Designing a minibinder against an archaeal tRNA methyltransferase

An exposed β-strand poses two chemical problems for a binder: its backbone needs precisely placed hydrogen-bond partners, and the mixed greasy and charged side chains around it need suitable neighbours. Such a strand, flanked by a helix and a loop, forms the site on this target, the tRNA(Phe) 7-((3-amino-3-carboxypropyl)-4-demethylwyosine(37)-N(4))-methyltransferase of Archaeoglobus fulgidus. All structures and binding effects described here are predicted, not measured.

Target sequence: MMWEQFKKEKLRGYLEAKNQRKVDFDIVELLDLINSFDDFVTLSSCSGRIAVVDLEKPGDKASSLFLGKWHEGVEVSEVAEAALRSRKVAWLIQYPPIIHVACRNIGAAKLLMNAANTAGFRRSGVISLSNYVVEIASLERIELPVAEKGLMLVDDAYLSYVVRWANEKLLKGKEKLGRLQEALESLQRENAYCSD

Starting binder: GEALEEFREELRRFIREEYEERKDEISFDIKDPKLLKLVEELVELMVEVNSDKIDEEEYKIRGVSVEEEDGKLVIYVRFKNGEYYAKIDKNEDY

Structure prediction before any mutation:
Amino acid sequence: MMWEQFKKEKLRGYLEAKNQRKVDFDIVELLDLINSFDDFVTLSSCSGRIAVVDLEKPGDKASSLFLGKWHEGVEVSEVAEAALRSRKVAWLIQYPPIIHVACRNIGAAKLLMNAANTAGFRRSGVISLSNYVVEIASLERIELPVAEKGLMLVDDAYLSYVVRWANEKLLKGKEKLGRLQEALESLQRENAYCSD
Amino acid sequence: GEALEEFREELRRFIREEYEERKDEISFDIKDPKLLKLVEELVELMVEVNSDKIDEEEYKIRGVSVEEEDGKLVIYVRFKNGEYYAKIDKNEDY
Repeated sequence: MMWEQFKKEKLRGYLEAKNQRKVDFDIVELLDLINSFDDFVTLSSCSGRIAVVDLEKPGDKASSLFLGKWHEGVEVSEVAEAALRSRKVAWLIQYPPIIHVACRNIGAAKLLMNAANTAGFRRSGVISLSNYVVEIASLERIELPVAEKGLMLVDDAYLSYVVRWANEKLLKGKEKLGRLQEALESLQRENAYCSD
Repeated sequence: GEALEEFREELRRFIREEYEERKDEISFDIKDPKLLKLVEELVELMVEVNSDKIDEEEYKIRGVSVEEEDGKLVIYVRFKNGEYYAKIDKNEDY
């Protein structure tokens, strides 16, 4: 498939998801910027979140249920209230941001990976060589049990401690996304000068 | 030039050595022409990523790891200021 047709199809999918409000609101501006480059198209994204998830063990998606989900910092009481509704094991999970971007060629992939590195995404990679799909993701994640069948497994002091770290990691991920946007805006200005 | 060719050969050597250490644990045959071509494309990607770096410490290879994750071969390349990787699916057409 030629790049132009491939990008048109994937961009349409992104625009549909955006119109249906299925794209995290706090990264829409970044994704629009990425897609404004001829040589990029976004495939999937998550801006990062904190969740309390009811499941037997990590990776058991078939029986999982979100008891609480937050795109910004969360109060300890909110986590506790969600955890107390658990019927299996309530897991506190902090999800890092992740964006998948298809690139027209190896030079475009380099440009994006360098921008991500400058922004603080110190580990990035290509997950498909057919369309140079770049994965931009933060490495750090919190995932730990906090309650079982509606009974807290941890005391209030410990829960406060881990919730504070989850909020800090979430904030740092959002800051990296902001720096990525700044790096790409700078590249966009440089392209405008170089194209004349 | 000579520095870029030395970088390519060093990275190829690291990848081969790490693969040989773990080949009994890895289901991919790195001698497969498709996988060799994908490895060469990773090598060229790393050349491109470092092409405008002039400080030797920034493009010095600090380590390479070859692993299998979720049915994919994953090659990690570490530098002073970052780590890069490629994930290769055995069935991917290239």

The binder has 94 residues; in what follows, numbers above 100 belong to the target and all others to the binder. The binder's third strand pairs with the target backbone through Glu83, Tyr85 and Lys87, while its second helix lays Leu45 against target Ile106, Met113 and Val126. Each trial mutates the template, meaning the best design so far.

Trial 1. N81L+E83Y+Y85Q+K87W alters the pairing strand and the preceding loop. Asn81 bonds through its backbone to target Asn117, Glu83 forms a salt bridge with Arg123, Tyr85 hydrogen-bonds to Glu135, and Lys87 rests on Ile127. The model says the interface is about as strong as before, and the template stays. The binder adopts a different pose, in which Tyr83 takes over the bond to Glu135. This suggests that a ring suits that patch even when another position supplies it.

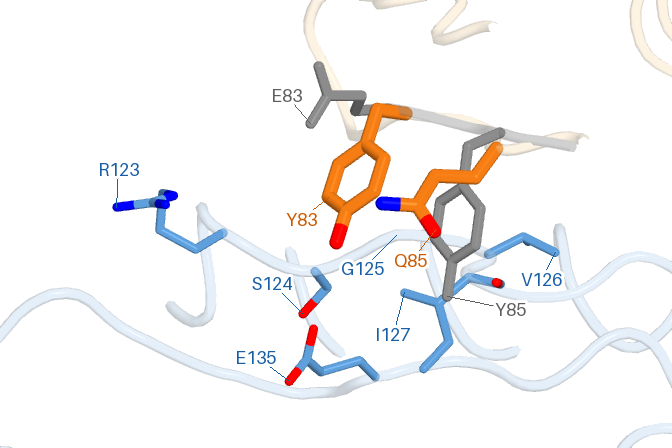
E83Y+Y85Q near target Arg123 to Ile127 and Glu135, with the old binder laid onto the new pose, old side chains gray, new ones orange and target residues blue. Throughout, dashed lines are the polar contacts of just the one model drawn; the text follows the consensus of the predictions, so the two can differ.

Trial 2. E41L+L45W+E83Q+Y85H replaces Glu41, which hydrogen-bonds to target Tyr132, along with Leu45 on the hydrophobic patch and the partners of Arg123 and Glu135. Applied to the template, the set is predicted to harm binding and is dropped. Trp45 still covers the patch and His85 still bonds to Glu135, but the Tyr132 bond and the salt bridges to Arg123 and Lys110 disappear. These polar losses may explain the decline.

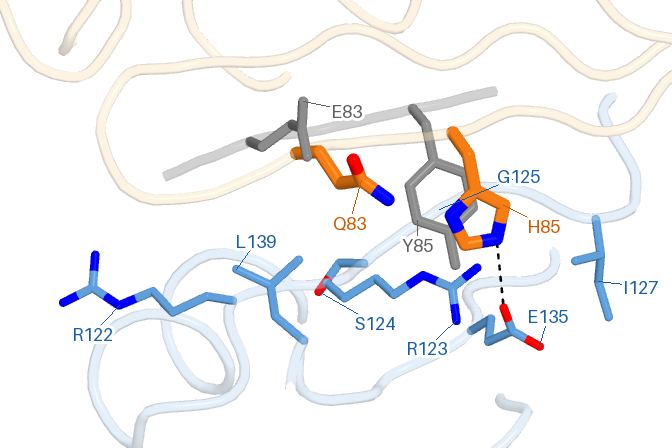
Y85H+E83Q beside target Arg122, Arg123, Glu135 and Leu139.

Trial 3. E48Y+G82Y+E83Y+D93Q changes Glu48, which lies against target Ile106 and Lys110, and the salt-bridging Glu83. Gly82 only grazes Asn117 and Arg122, as Asp93 does Ser130. The resulting binder is expected to stick less well than the template. Tyr82 settles against Arg122 and the strand pairing survives, but the salt bridges to Arg123 and Lys110 are again lost, which perhaps outweighs the added packing.

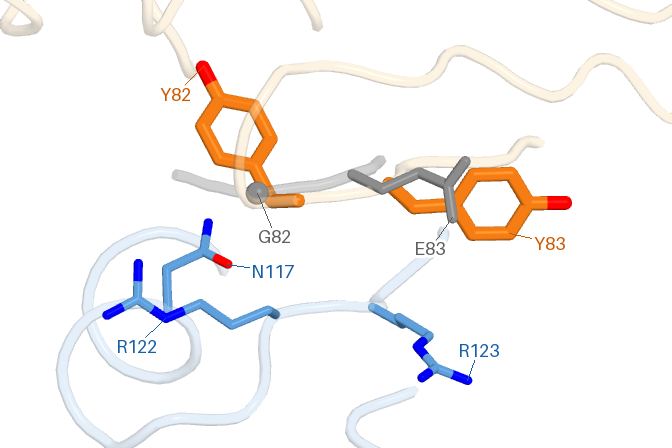
E83Y+G82Y with target Asn117, Arg122 and Arg123.

Trial 4. G82Y+Y85F adds a ring at the scarcely engaged Gly82 and removes the hydroxyl that links Tyr85 to target Glu135. The model says the pair greatly strengthens the interface, and this design becomes the template. Tyr82 lies against Asn117 and Arg122, while Phe85 keeps the backbone bonds and packs against Ile127 and Glu135 as well as Arg123 to Gly125. Broader packing with Glu83 retained is a plausible cause, though neither mutation can be credited alone.

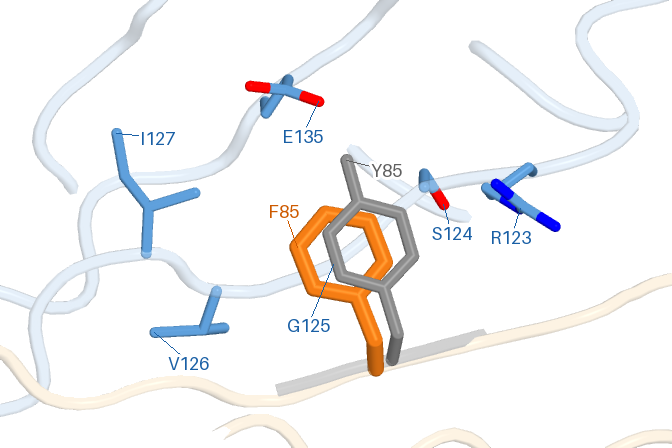
Y85F against target Arg123 to Ile127 and Glu135.

Trial 5. E6R+K37R+E41R+Y59K adds positive charge. Of the old residues, only Glu41 steadily touches the target, at Leu129 and Tyr132. The combination is predicted to be detrimental to binding and is discarded. None of the new side chains finds a lasting partner, and binder Leu45 and Tyr84 leave Met113, so the set seems to give up useful contacts for little return.

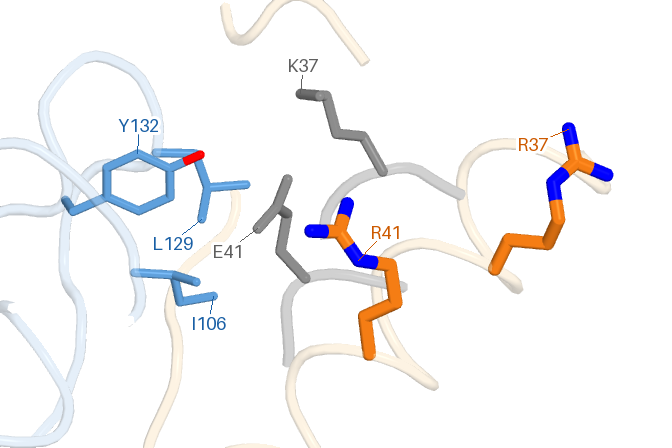
E41R+K37R with target Ile106, Leu129 and Tyr132.

Trial 6. N81Y+Y84F replaces Asn81, whose backbone now bonds to target Arg122, and Tyr84, which touches Met113 and hydrogen-bonds to Asn117. This binder is computed to hold the target less well than the template. Tyr81 merely brushes Arg122, and Phe84 contacts Met113 and Gly125 but no longer Asn117. Either lost hydrogen bond could contribute.

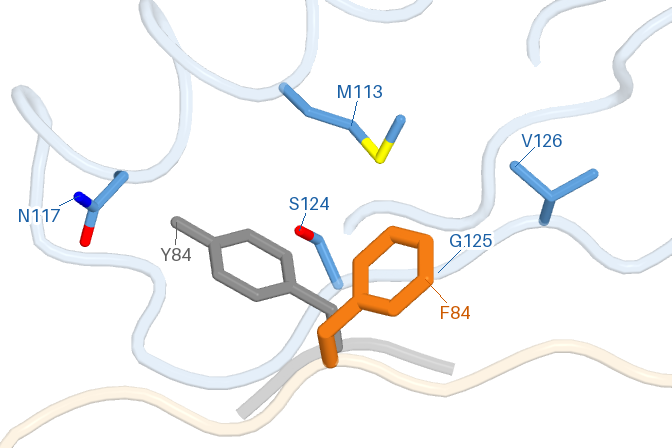
Y84F near target Met113, Asn117 and Gly125.

Trial 7. Y82F+E83S+Y84F+E92D removes the hydroxyls of both tyrosines beside target Asn117, takes away the charge facing Arg123, and shortens Glu92, which bonds to Ser128 and Ser130. The model says the interface is much weaker. Ser83 keeps only the backbone pairing, neither phenylalanine holds Asn117, and Asp92 bonds to neither serine. The cost probably reflects several polar contacts failing together.

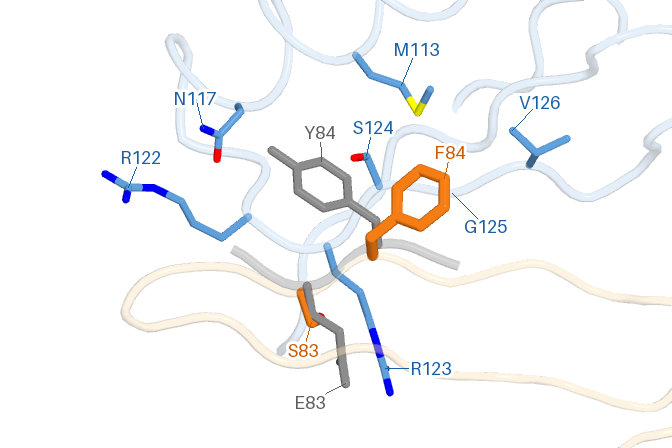
Y84F+E83S with target Met113, Asn117 and Arg122 to Val126.

Trial 8. E44M+A86M changes two marginal contacts, Glu44 near target Ile106 and Ala86 near Val126. Applied to the template, it is predicted to be highly detrimental to binding. Met44 makes no stable contact, Met86 still only skims Val126, and the pose shifts, taking binder Leu45 off Met113. There may be too little room for a long side chain at position 86.

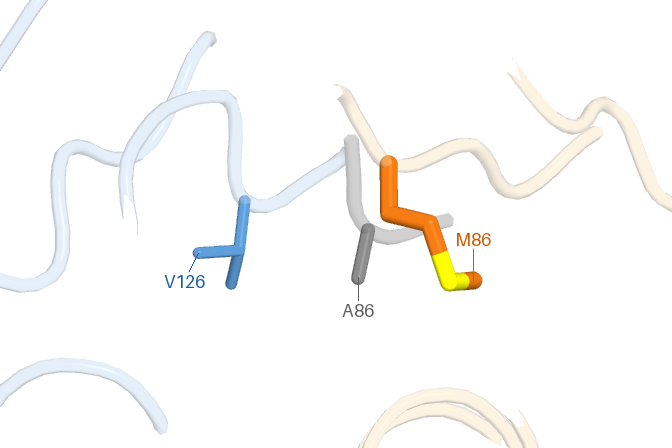
A86M beside target Val126.

Trial 9. Y82I+Y84Q+F85Y+A86V revisits the tyrosines at target Asn117, the ring over Gly125 and the alanine near Val126. The binder bearing these mutations is expected to stick about as well as the template, which is retained. Ile82 preserves the packing on Asn117 and Arg122, Gln84 touches Met113, Tyr85 regains the Glu135 bond, and Val86 reaches Leu129. In this combination, positions 82 and 84 apparently need not be aromatic.

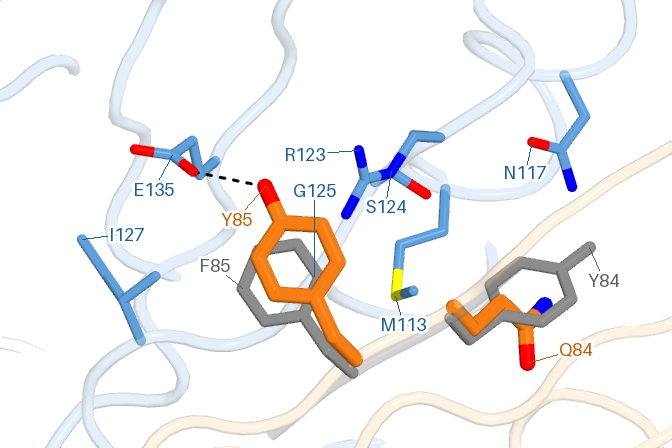
F85Y+Y84Q with target Met113, Asn117, Gly125 and Glu135.

Trial 10. In S27G+E40D+E41R+Y59K, the only old residue with steady target contacts is Glu41, at Leu129 and Tyr132. The model says the interface strengthens, and all four mutations enter the template. Arg41 lies along Leu129 and hydrogen-bonds to the backbone of Leu129 and Ser130, while binder Val49 and Lys53 gain bonds to Asn114. E41R and Y59K also appear in trial 5, where Arg41 finds no partner, so any benefit from them seems to depend on the accompanying mutations.

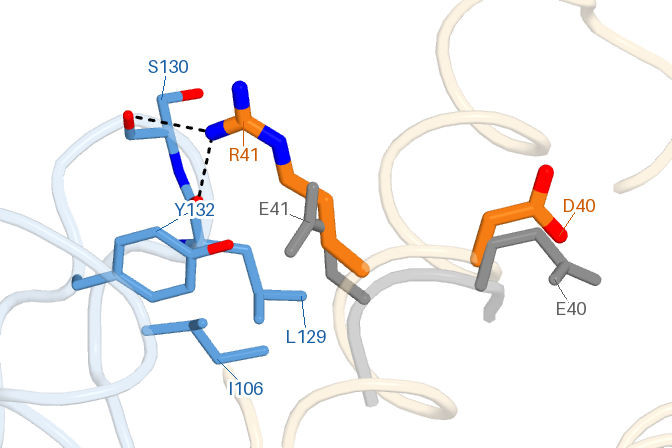
E41R+E40D near target Ile106, Leu129, Ser130 and Tyr132.

Trial 11. V43I+Y82I+Y84Q+F85Y changes Val43, which has no regular target contact, and the rings resting on Asn117, Met113 and the target strand. The set is predicted to be neutral for binding and is not adopted. Ile82, Gln84 and Tyr85 behave much as in trial 9. Binder Leu45 gains packing on Leu129 and Tyr132 while Arg41 loses its bonds to the target backbone, changes that may cancel.

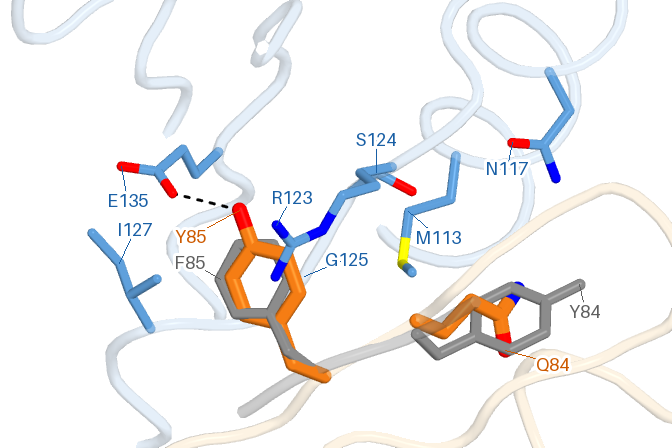
F85Y+Y84Q beside target Met113, Asn117, Ile127 and Glu135.

Trial 12. R41T+I88W replaces two residues that touch target Leu129. This binder is computed to stick about as well as the template, so Arg41 and Ile88 stay. Thr41 packs against Leu129 and Tyr132, Trp88 has no lasting contact, and binder Asp52 gains a salt bridge to Lys110 and a bond to Asn114. Arginine thus appears replaceable at position 41.

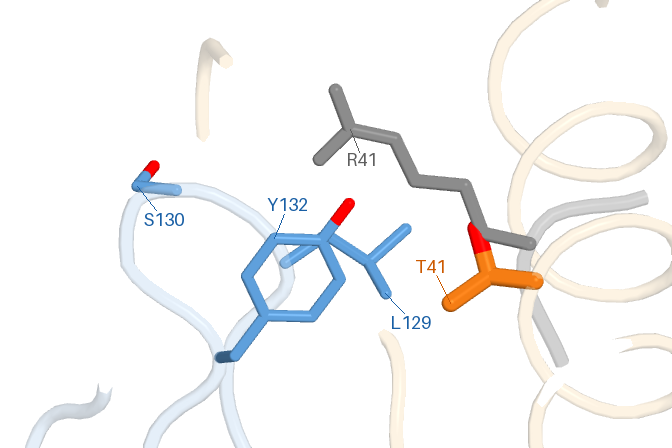
R41T with target Leu129, Ser130 and Tyr132.

Trial 13. E48I+F85K removes the acid lying against target Ile106 and Lys110, and substitutes a charged chain for the ring covering Arg123 to Gly125 and Glu135. The model says the interface is far weaker. No reliable pose emerges, so new contacts cannot be described. Losing the ring and placing a positive charge near Arg123 is a plausible cause, but E48I may share responsibility.

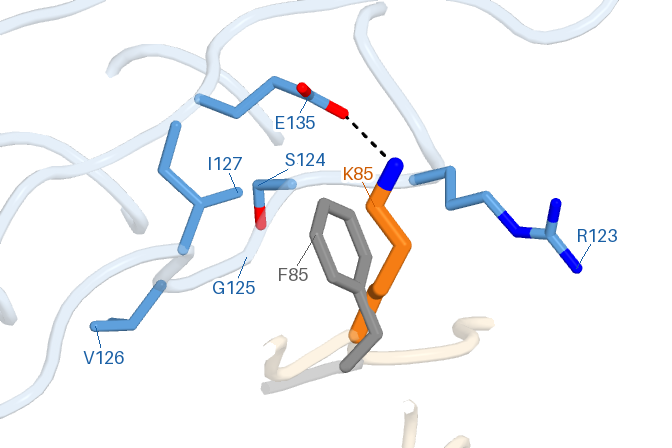
F85K with target Arg123 to Ile127 and Glu135.

Trial 14. A3E+L42F changes Ala3, which has no steady contact with the target, and Leu42, which touches Leu129. Applied to the template, the pair is predicted to benefit binding and is carried forward. Phe42 stays on Leu129, binder Leu45 gains Ala109, and Asp52 forms a salt bridge with Lys110. The larger side chain may seat the helix better, although its effect is not separated from that of A3E.

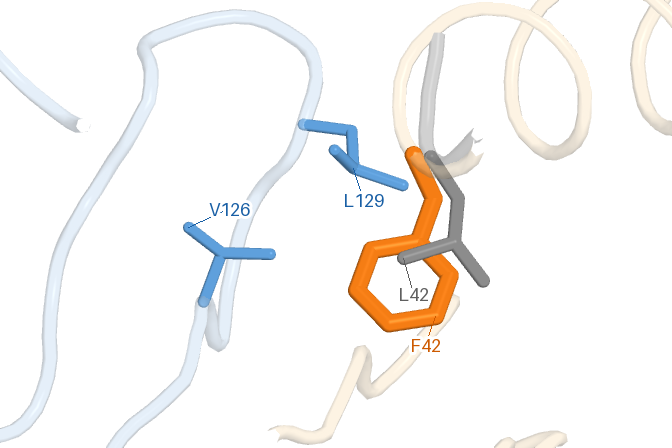
L42F beside target Val126 and Leu129.

Trial 15. M46I+N50M alters Met46, which lightly touches target Met113, and Asn50, which has no stable target partner. The mutant is expected to hold the target about as well as the template, which stands. Neither new side chain steadily engages the target, suggesting that these positions contribute little directly.

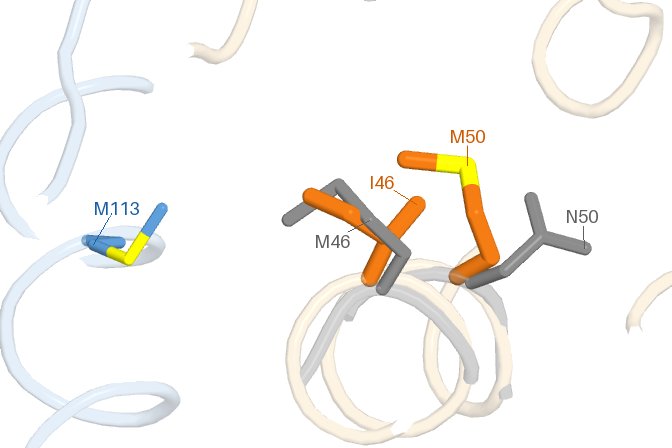
M46I+N50M with target Met113.

The best design is that of trial 14, carrying A3E+S27G+E40D+E41R+L42F+Y59K+G82Y+Y85F. Its interface is modelled with confidence, and it is predicted to bind far better than the starting binder.

Final binder: GEELEEFREELRRFIREEYEERKDEIGFDIKDPKLLKLVDRFVELMVEVNSDKIDEEEKKIRGVSVEEEDGKLVIYVRFKNYEYFAKIDKNEDY

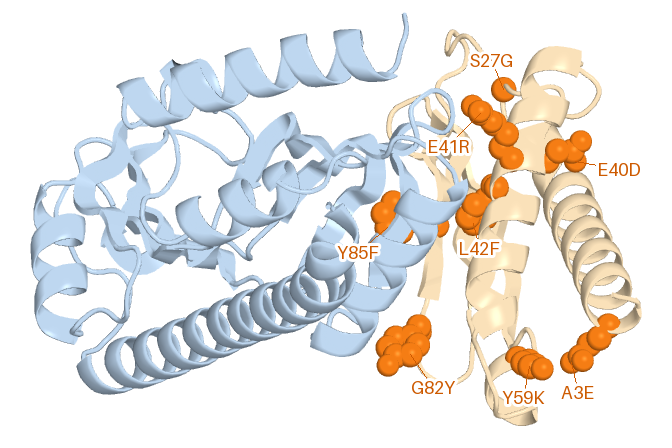
The whole final complex, with the target pale blue, the binder pale orange and side chains that differ from the start as orange spheres.

For this target, the predictions favor a strand whose positions 83, 85 and 87 pair with the backbone of target Arg122, Ser124 and Val126. Position 83 is best served by glutamate facing Arg123, and position 85 by phenylalanine or tyrosine, whose ring can cover the flat surface at Gly125. Position 82 suits a bulky residue such as tyrosine or isoleucine, and position 84 one that packs on Met113 yet has a polar tip, such as tyrosine or glutamine.

On the binder's helix, they favor Leu45 on the hydrophobic patch, Leu38 and Phe42 around target Leu129, and the acids Glu48 and Asp52 beside Lys110. The target loop is held by Glu92 and by position 41, where arginine or threonine can serve depending on context. Because the mutations come in groups, the cautions are inferences: avoid lysine at 85, phenylalanine at 84, a long side chain at 86, a shortened acid at 92, and trading the salt bridges to Arg123 and Lys110 for extra bulk.